Mutating an antibody against a phage tail assembly protein

The target, a phage tail assembly protein from Rhizobium sp. Root149: MMMVTVTLKKPVEHDGGKLTELHFNREAEVGDMILASRFSTNEEKTAVMLAALSDTPLPLFKKIKLPDFNRILDQTKHLLSDLEGNE

The starting antibody Fv: VH: EVQLVESGGGLVQPGGSLRLSCAASGFTISSSYMHWVRQAPGKGLEWVASINLGEGYTSYADSVKGRFTISADTSKNTAYLQMNSLRAEDTAVYYCARGGDFNLLTLSPHNYIAYWGQGTLVTVSS VL: DIQMTQSPSSLSASVGDRVTITCRASQSINFSLAWYQQKPGKAPKLLIYSALFLESGVPSRFSGSRSGTDFTLTISSLQPEDFATYYCQQGRRGLKKVTFGQGTKVEIK

The two are predicted to dock like this:
């Protein structure tokens, strides 16, 4: 089990909550996939899974800038690797 | 309307056993995180155990591991706490509790406890 | 194991005061923190979930904030019904355990 910490180059702030880095300290479980299945696009499902894995409220996660999100994706792909190359 | 009603508390001698029940209504326990939280007289809250049948999840505080068992009966919509090898320090009010509803803001209803019963007193004394 | 250190353990305040209670996690719990209010003889009541969000029906004078592993519950203008004991709680799923702070009793001055 590998811990991943991703530091944002552009921190996000929302109503007293500041997000400067995300901690991914667990593997995805079937429950995360079931949660994500409530969303229609693959992009939404991926974002929801990563928000859940980092215990980050979705409103803050949605404000992450795309370059930071791409680094999150790159550094966390092993946590989602079962879905590599699939739909 | 969500309701949680505990029963089964009482006076028991050290080394004894007791089974607490938590009758749930207004939701289906098979899809929720259920918790037992206790509070000794004059003390703070102490988590005891959690269960979610849909995820096959159970967990226990170190102080009760091996002595207490959390379970649920979906046909009765009831959660249970079987308490064995009771000690004086197990004396407390035992609350049945439920995690939050699904929420698009947090995505993780098991992170907090939204609903609480009124508690049932367990006294372990000679 | 995560320890939740809550401070102060008690405080005295007057109606109208701004009250701040803090809770520190021994390691990262992201935003997986809740605040509860408990009055004597009653079950706890959820105030704040996921560090930041007000539970339905909770007055807007309550607010939560987070900076790293430090969490704050603020009551902007204390009311007579707010004299109670307050608990923080972590429930980070990856740790599979739930931990409460030891509580903060808010008493009338």
């Amino acid at each position: 089990m590998m811990m991943v910490t991703v530091t944002l180059k552009k921190p996000v702030e929302h109503d007293g909550g500041k997000l400067t880095e995300l901690h991914f300290n667990r593997e995805a479980e079937v429950g995360d996939m079931i949660l994500a299945s409530r969303f229609s696009t693959n992009e939404e499902k991926t974002a929801v899974m990563l928000a859940a894995l980092s215990d980050t409220p979705l409103p803050l996660f949605k404000k992450i800038k795309l370059p930071d999100f791409n680094r999150i994706l790159d550094q966390t792909k092993h946590l989602l690797s079962d879905l590599e190359g699939n739909e | 309307e969500v309701q949680l009603v505990e029963s089964g508390g009482g006076l028991v001698q050290p080394g004894g056993s007791l089974r607490l029940s938590c009758a749930a209504s207004g939701f289906t326990i098979s899809s929720s995180y259920m918790h037992w939280v206790r509070q000794a007289p004059g003390k703070g809250l102490e988590w005891v155990a959690s269960i979610n049948l849909g995820e096959g999840y159970t967990s226990y505080a170190d102080s009760v591991k091996g002595r207490f068992t959390i379970s649920a009966d979906t046909s009765k919509n009831t959660a249970y706490l079987q308490m064995n090898s009771l000690r004086a320090e197990d004396t407390a009010v035992y609350y049945c509790a439920r995690g939050g509803d699904f929420n698009l803001l947090t995505l993780s209803p098991h992170n907090y406890i939204a609903y609480w019963g009124q508690g049932t007193l367990v006294t372990v004394s000679s | 194991d995560i320890q939740m250190t809550q401070s102060p353990s008690s405080l005295s305040a007057s109606v109208g005061d701004r009250v701040t209670i803090t809770c520190r996690a021994s390691q990262s719990i992201n935003f997986s923190l809740a605040w509860y209010q408990q009055k004597p003889g009653k079950a706890p009541k959820l105030l704040i979930y996921s560090a930041l969000f007000l539970e339905s029906g909770v007055p807007s004078r309550f607010s939560g904030s987070r900076s790293g592993t430090d969490f704050t519950l603020t009551i902007s203008s204390l009311q007579p019904e707010d004299f109670a004991t307050y608990y923080c709680q972590q429930g980070r799923r990856g740790l599979k355990k739930v931990t409460f702070g030891q509580g903060t009793k808010v008493e009338i001055k």

The site spans target strands bearing His14 and His23, helices bearing Leu35 and Leu58, and loops bearing Arg26 and Asp55. Numbering is sequential along each chain. Antibody residues are marked heavy or light; all others are the target's. Each mutant is compared with the parent, the best design so far. Every structure and binding effect here is computed, not measured.

1. If the parent acquires light Asn30 to Leu, Ser32 to Arg and Arg92 to Asn, which way does predicted binding move? It stays about level. In CDR-L1, light Leu30 gives up hydrogen bonds to His23, Ser54 and Asp55 and only packs, while light Arg32 turns a hydrogen bond with Asp55 into a salt bridge. Light Asn92 loses touch with Asn25. Gains and losses may cancel, and the parent stays.

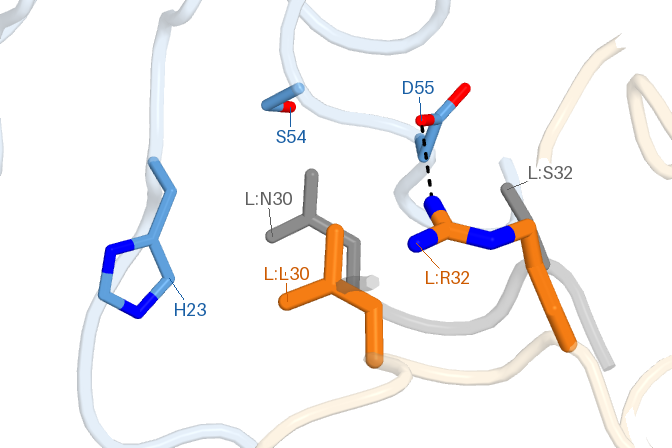
Light Asn30 to Leu and Ser32 to Arg near His23, Ser54 and Asp55, with old side chains gray, new ones orange and target residues blue. Dashes in these pictures mark polar contacts in a single prediction; the text follows the consensus of the predictions, so the two can differ.

2. Do heavy Leu104 to Phe and Leu107 to Thr, in CDR-H3, disrupt association? No, it is predicted to change little. Heavy Phe104 loses the packing on Phe39, while heavy Thr107 keeps Leu35 and exchanges Val48 for Ala52 and Leu58. This hydrophobic patch seems to tolerate some rearrangement.

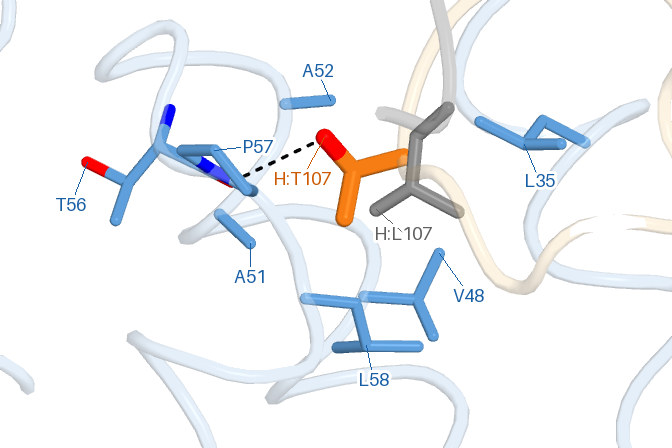
Heavy Leu107 to Thr among Leu35, Val48, Ala52 and Leu58.

3. Does heavy Asn111 to Lys make the antibody less sticky? Yes, in the prediction. The original CDR-H3 asparagine only grazes Asp55, and although lysine offers the opposite charge, the mutant has no reliable placement. A longer side chain may fit poorly here.

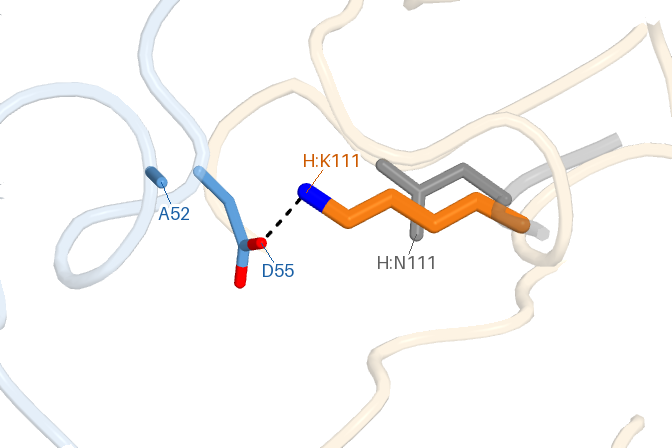
Heavy Asn111 to Lys beside Ala52 and Asp55.

4. Do light Asn30 to Pro and Leu52 to His cost any binding? Yes, the predicted loss is large. Light Asn30 hydrogen-bonds to His23, Ser54 and Asp55, and light Leu52 rests on Gly17; the mutant's position is uncertain. Since the mutant with light Leu30 holds up without those bonds, proline's backbone constraint or the histidine is a likelier cause.

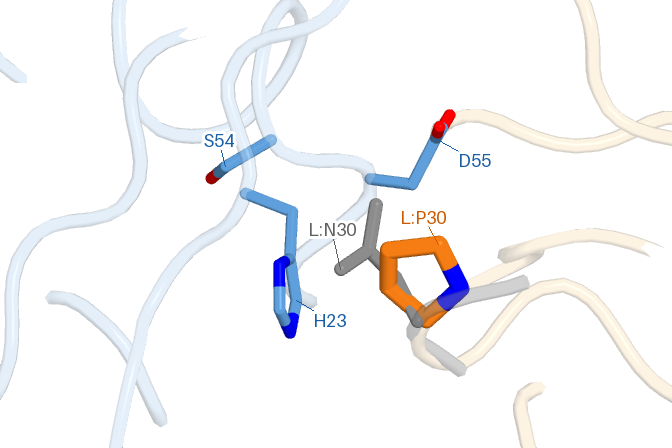
Light Asn30 to Pro near His23, Ser54 and Asp55.

5. Is light Phe31 to Leu likely to hurt the interaction? Yes, severely. The CDR-L1 phenylalanine packs on Pro57 and Leu60 while its backbone bonds to that of Asp55. With leucine, no dependable arrangement emerges, suggesting that hydrophobicity alone cannot replace the broad, flat ring.

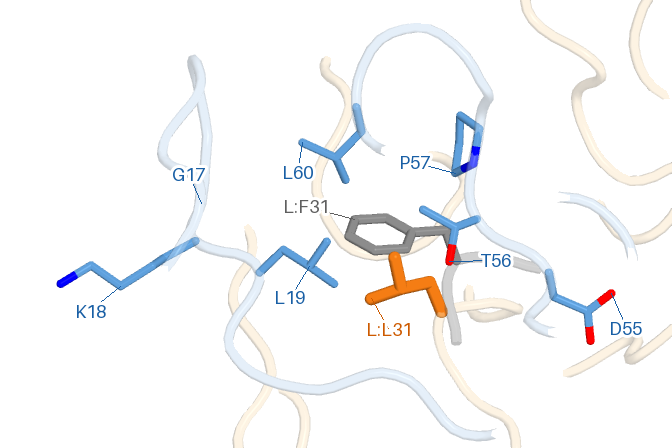
Light Phe31 to Leu near Asp55, Pro57 and Leu60.

6. With light Phe31 to Arg and Arg92 to His, where does predicted binding go? Sharply downward, with no trustworthy docking. The mutations remove the ring on Pro57 and Leu60 and the arginine on Asn25. Losing the ring could suffice, as with leucine, though the two effects are not separated.

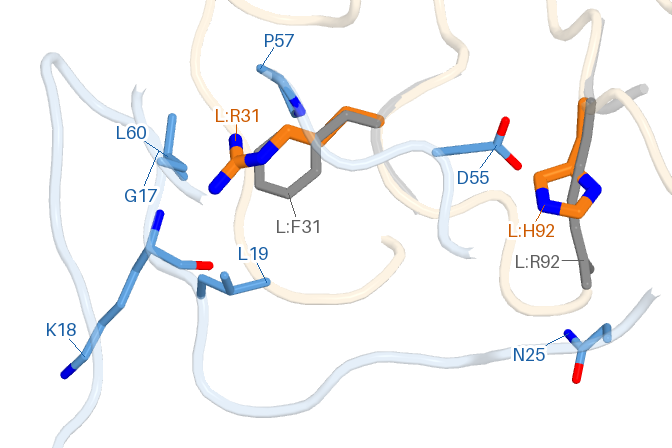
Light Phe31 to Arg and Arg92 to His, laid onto the parent's pose, near Asn25, Pro57 and Leu60.

7. Do heavy Phe102 to Tyr, light Asn30 to Asp and light Arg93 to Ser disrupt association? No, they are predicted to promote it. Light Ser93, in CDR-L3, gives up salt bridges to Glu29 and Asp32, but ends a like-charge encounter with Arg26 and hydrogen-bonds to Asp55. Light Asp30 bonds to His23 and Asn25, despite sitting near the negative Asp55. Heavy Tyr102 keeps Leu35 and trades Arg38 for Gly31. No mutation can be credited alone; all three enter the new parent.

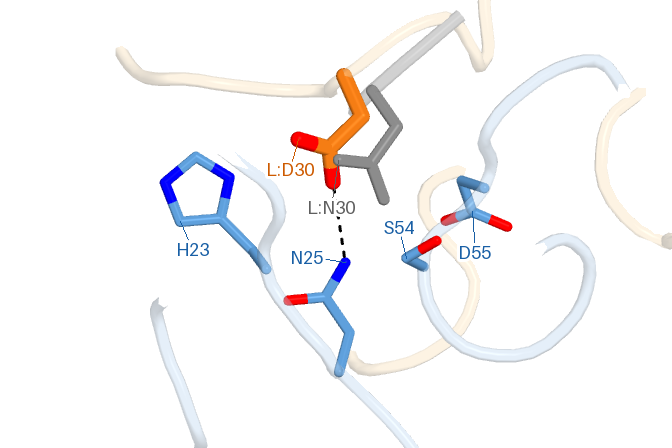
Light Asn30 to Asp near His23, Asn25, Ser54 and Asp55.

8. Does light Arg92 to Tyr reduce stickiness? Yes, predicted binding weakens. Tyrosine keeps the hydrogen bond to Asn25 and adds packing there, but light Asp30 loses its bond to Asn25 and light Phe31 its backbone bond to Asp55. The ring may displace the neighboring CDR-L1.

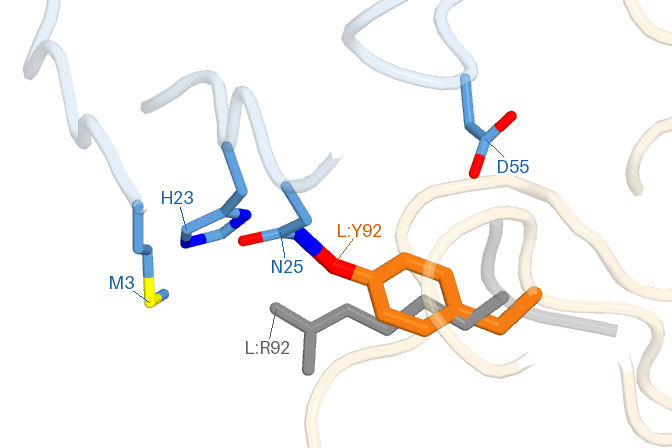
Light Arg92 to Tyr near His23, Asn25 and Asp55.

9. Is there a cost to heavy Glu55 to Arg, light Asp30 to Tyr and light Ser93 to Trp? Yes, a large predicted one, and the mutant cannot be placed confidently. Heavy Arg55 would remove a repulsion with Glu29, but two bulky rings replace small residues that hydrogen-bond to His23, Asn25 and Asp55. Crowding is plausible, though the culprit is unresolved.

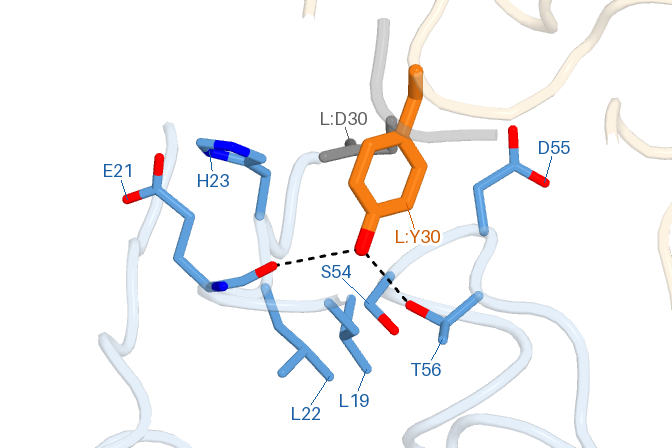
Light Asp30 to Tyr near His23, Ser54 and Asp55.

10. Will heavy Asn52 to Asp hurt the interaction? No, it probably stays much the same. This CDR-H2 asparagine has no lasting contact, and aspartate brings a like charge near Glu29. The position may be too peripheral for that to matter. The parent stays.

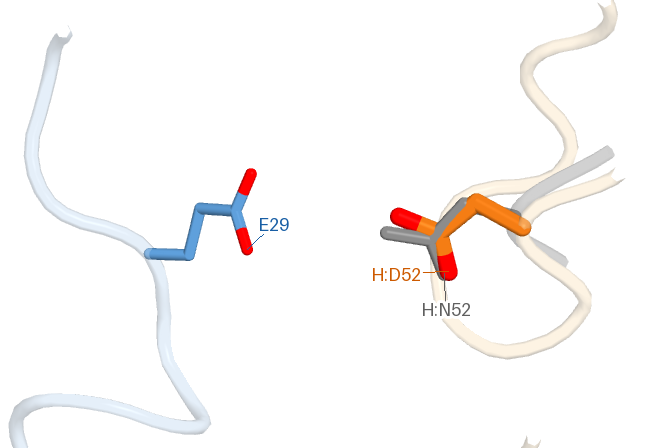
Heavy Asn52 to Asp beside Glu29.

11. Which way does light Gly94 to Ser move binding? Upward, by prediction. Glycine scarcely reaches Asn25 and Arg26, whereas serine packs on both, apparently filling a small gap beside CDR-L3. Elsewhere, light Phe31 gains Leu19, light Leu52 gains Gly16 and heavy Leu104 gains Leu58. This mutant becomes the parent.

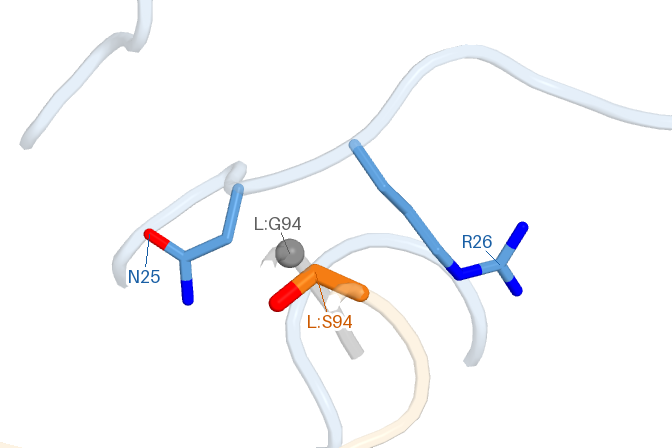
Light Gly94 to Ser beside Asn25 and Arg26.

12. Do heavy Leu107 to Met and light Ser28 to Val disrupt association? No, predicted association improves. Flexible heavy Met107 leaves the patch around Leu35 and Leu58 to lie along Asp55, Thr56 and Pro57. Light Val28 packs on His23, which serine only brushes. Heavy Leu105 takes over Phe39 from heavy Leu104. Either mutation may supply the benefit, and both carry forward.

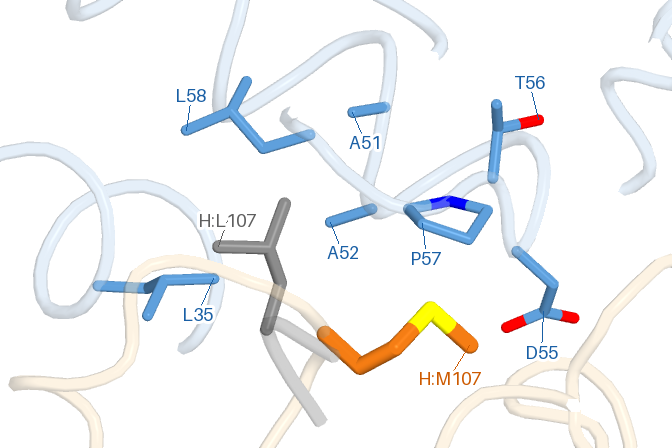
Heavy Leu107 to Met near Leu35, Asp55, Thr56 and Pro57.

13. Is the antibody less sticky with heavy Tyr102 to Asn, heavy Asn103 to Asp and light Ser93 to Leu? Yes, it is modelled as much less so. Heavy Asn102 loses Leu35, heavy Asp103 loses the hydrogen bond to Arg38 despite its complementary charge, and light Leu93 loses the bonds to Arg26 and Asp55. A new salt bridge from light Arg92 to Asp55 apparently cannot compensate.

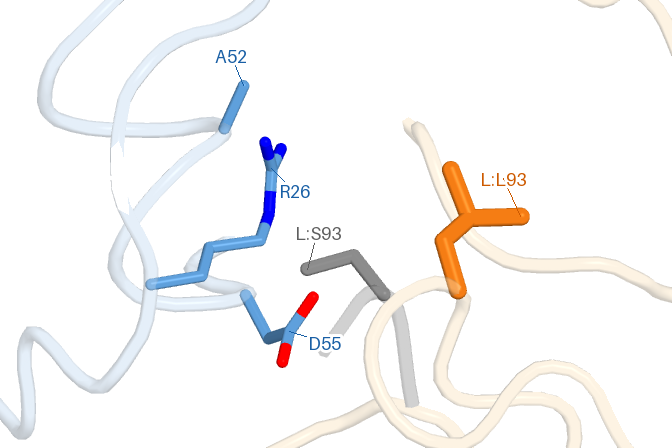
Light Ser93 to Leu near Arg26, Ala52 and Asp55.

14. Do heavy Thr106 to Val and Asn111 to Leu cost anything? Yes, predicted binding drops. Heavy Val106 loses the backbone bond to Leu58 and the packing on Pro59; since valine has the same backbone groups, the loop probably shifts. Heavy Leu111 cannot make the hydrogen bond that asparagine now makes with Asp55. Either loss could matter.

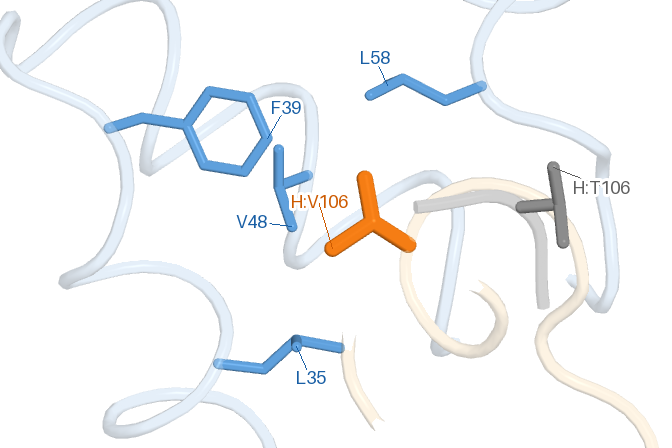
Heavy Thr106 to Val, with the old binder laid onto the new pose, near Leu35, Phe39 and Leu58.

15. Are light Ser32 to Arg and Ser93 to Ile likely to hurt? Yes, greatly. Light Arg32 gains a salt bridge to Asp55, while light Ile93 still packs on Arg26 but forfeits the hydrogen bonds to Arg26 and Asp55. The arginine is tolerated in mutant 1, so suspicion falls on the isoleucine, although the backgrounds differ.

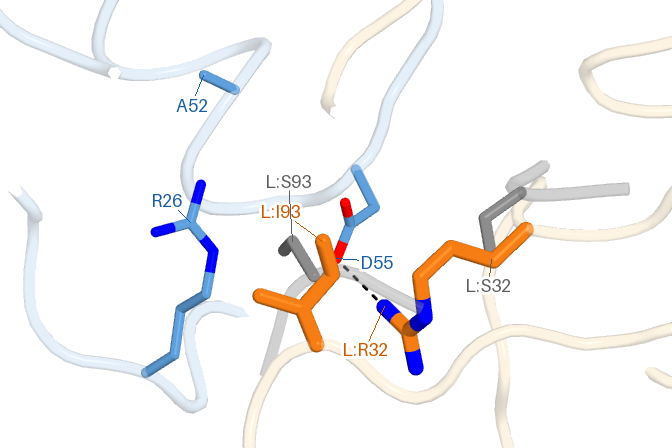
Light Ser93 to Ile and Ser32 to Arg near Arg26, Ala52 and Asp55.

16. Where do heavy Met107 to Arg and Ser108 to Trp take binding? Downward, most likely. Heavy Arg107 loses methionine's hold on Asp55 through Pro57. Heavy Trp108 replaces a serine with no steady contact, packs broadly on residues including Leu35, Val48 and Leu58, and bonds to the Thr56 backbone. These contacts do not readily explain the decline.

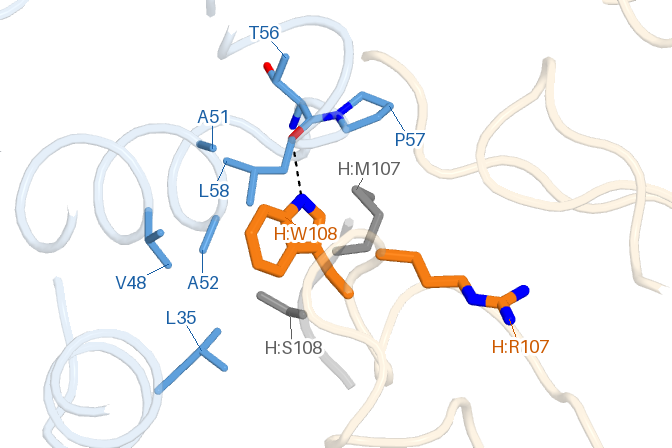
Heavy Ser108 to Trp and Met107 to Arg near Leu35, Val48, Thr56 and Leu58.

The best design is mutant 12, carrying heavy Tyr102 and Met107 and light Val28, Asp30, Ser93 and Ser94. It is predicted to bind far better than the start, with moderate confidence in its interface.

Its sequence: VH: EVQLVESGGGLVQPGGSLRLSCAASGFTISSSYMHWVRQAPGKGLEWVASINLGEGYTSYADSVKGRFTISADTSKNTAYLQMNSLRAEDTAVYYCARGGDYNLLTMSPHNYIAYWGQGTLVTVSS VL: DIQMTQSPSSLSASVGDRVTITCRASQVIDFSLAWYQQKPGKAPKLLIYSALFLESGVPSRFSGSRSGTDFTLTISSLQPEDFATYYCQQGRSSLKKVTFGQGTKVEIK

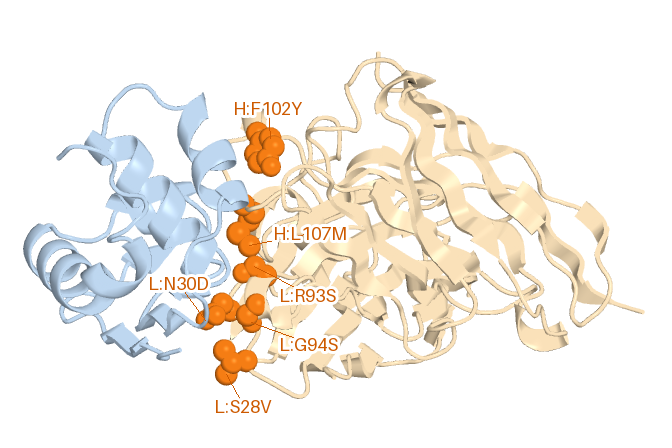
The final complex, with the target pale blue, the antibody pale orange and side chains that differ from the start as orange spheres.

The predictions favor a binder built around Asp55 and Pro57. They want an aromatic ring at light 31, covering Leu19, Pro57 and Leu60, and small polar partners for Asp55 at light 93 and heavy 111. Serine at light 94 suits the space beside Arg26, and arginine is preferred to tyrosine at light 92. With less certain individual credit, they favor light Val28 and Asp30 against His23, heavy Tyr102 on Leu35, heavy Asn103 at Arg38, heavy Thr106 along Leu58 and heavy Met107 over Pro57.

They argue against removing the light 31 ring or putting lysine at heavy 111 and, on evidence from combined mutations, against large hydrophobic residues at light 93 or proline or tyrosine at light 30. An extra salt bridge or broader packing does not by itself ensure better predicted binding.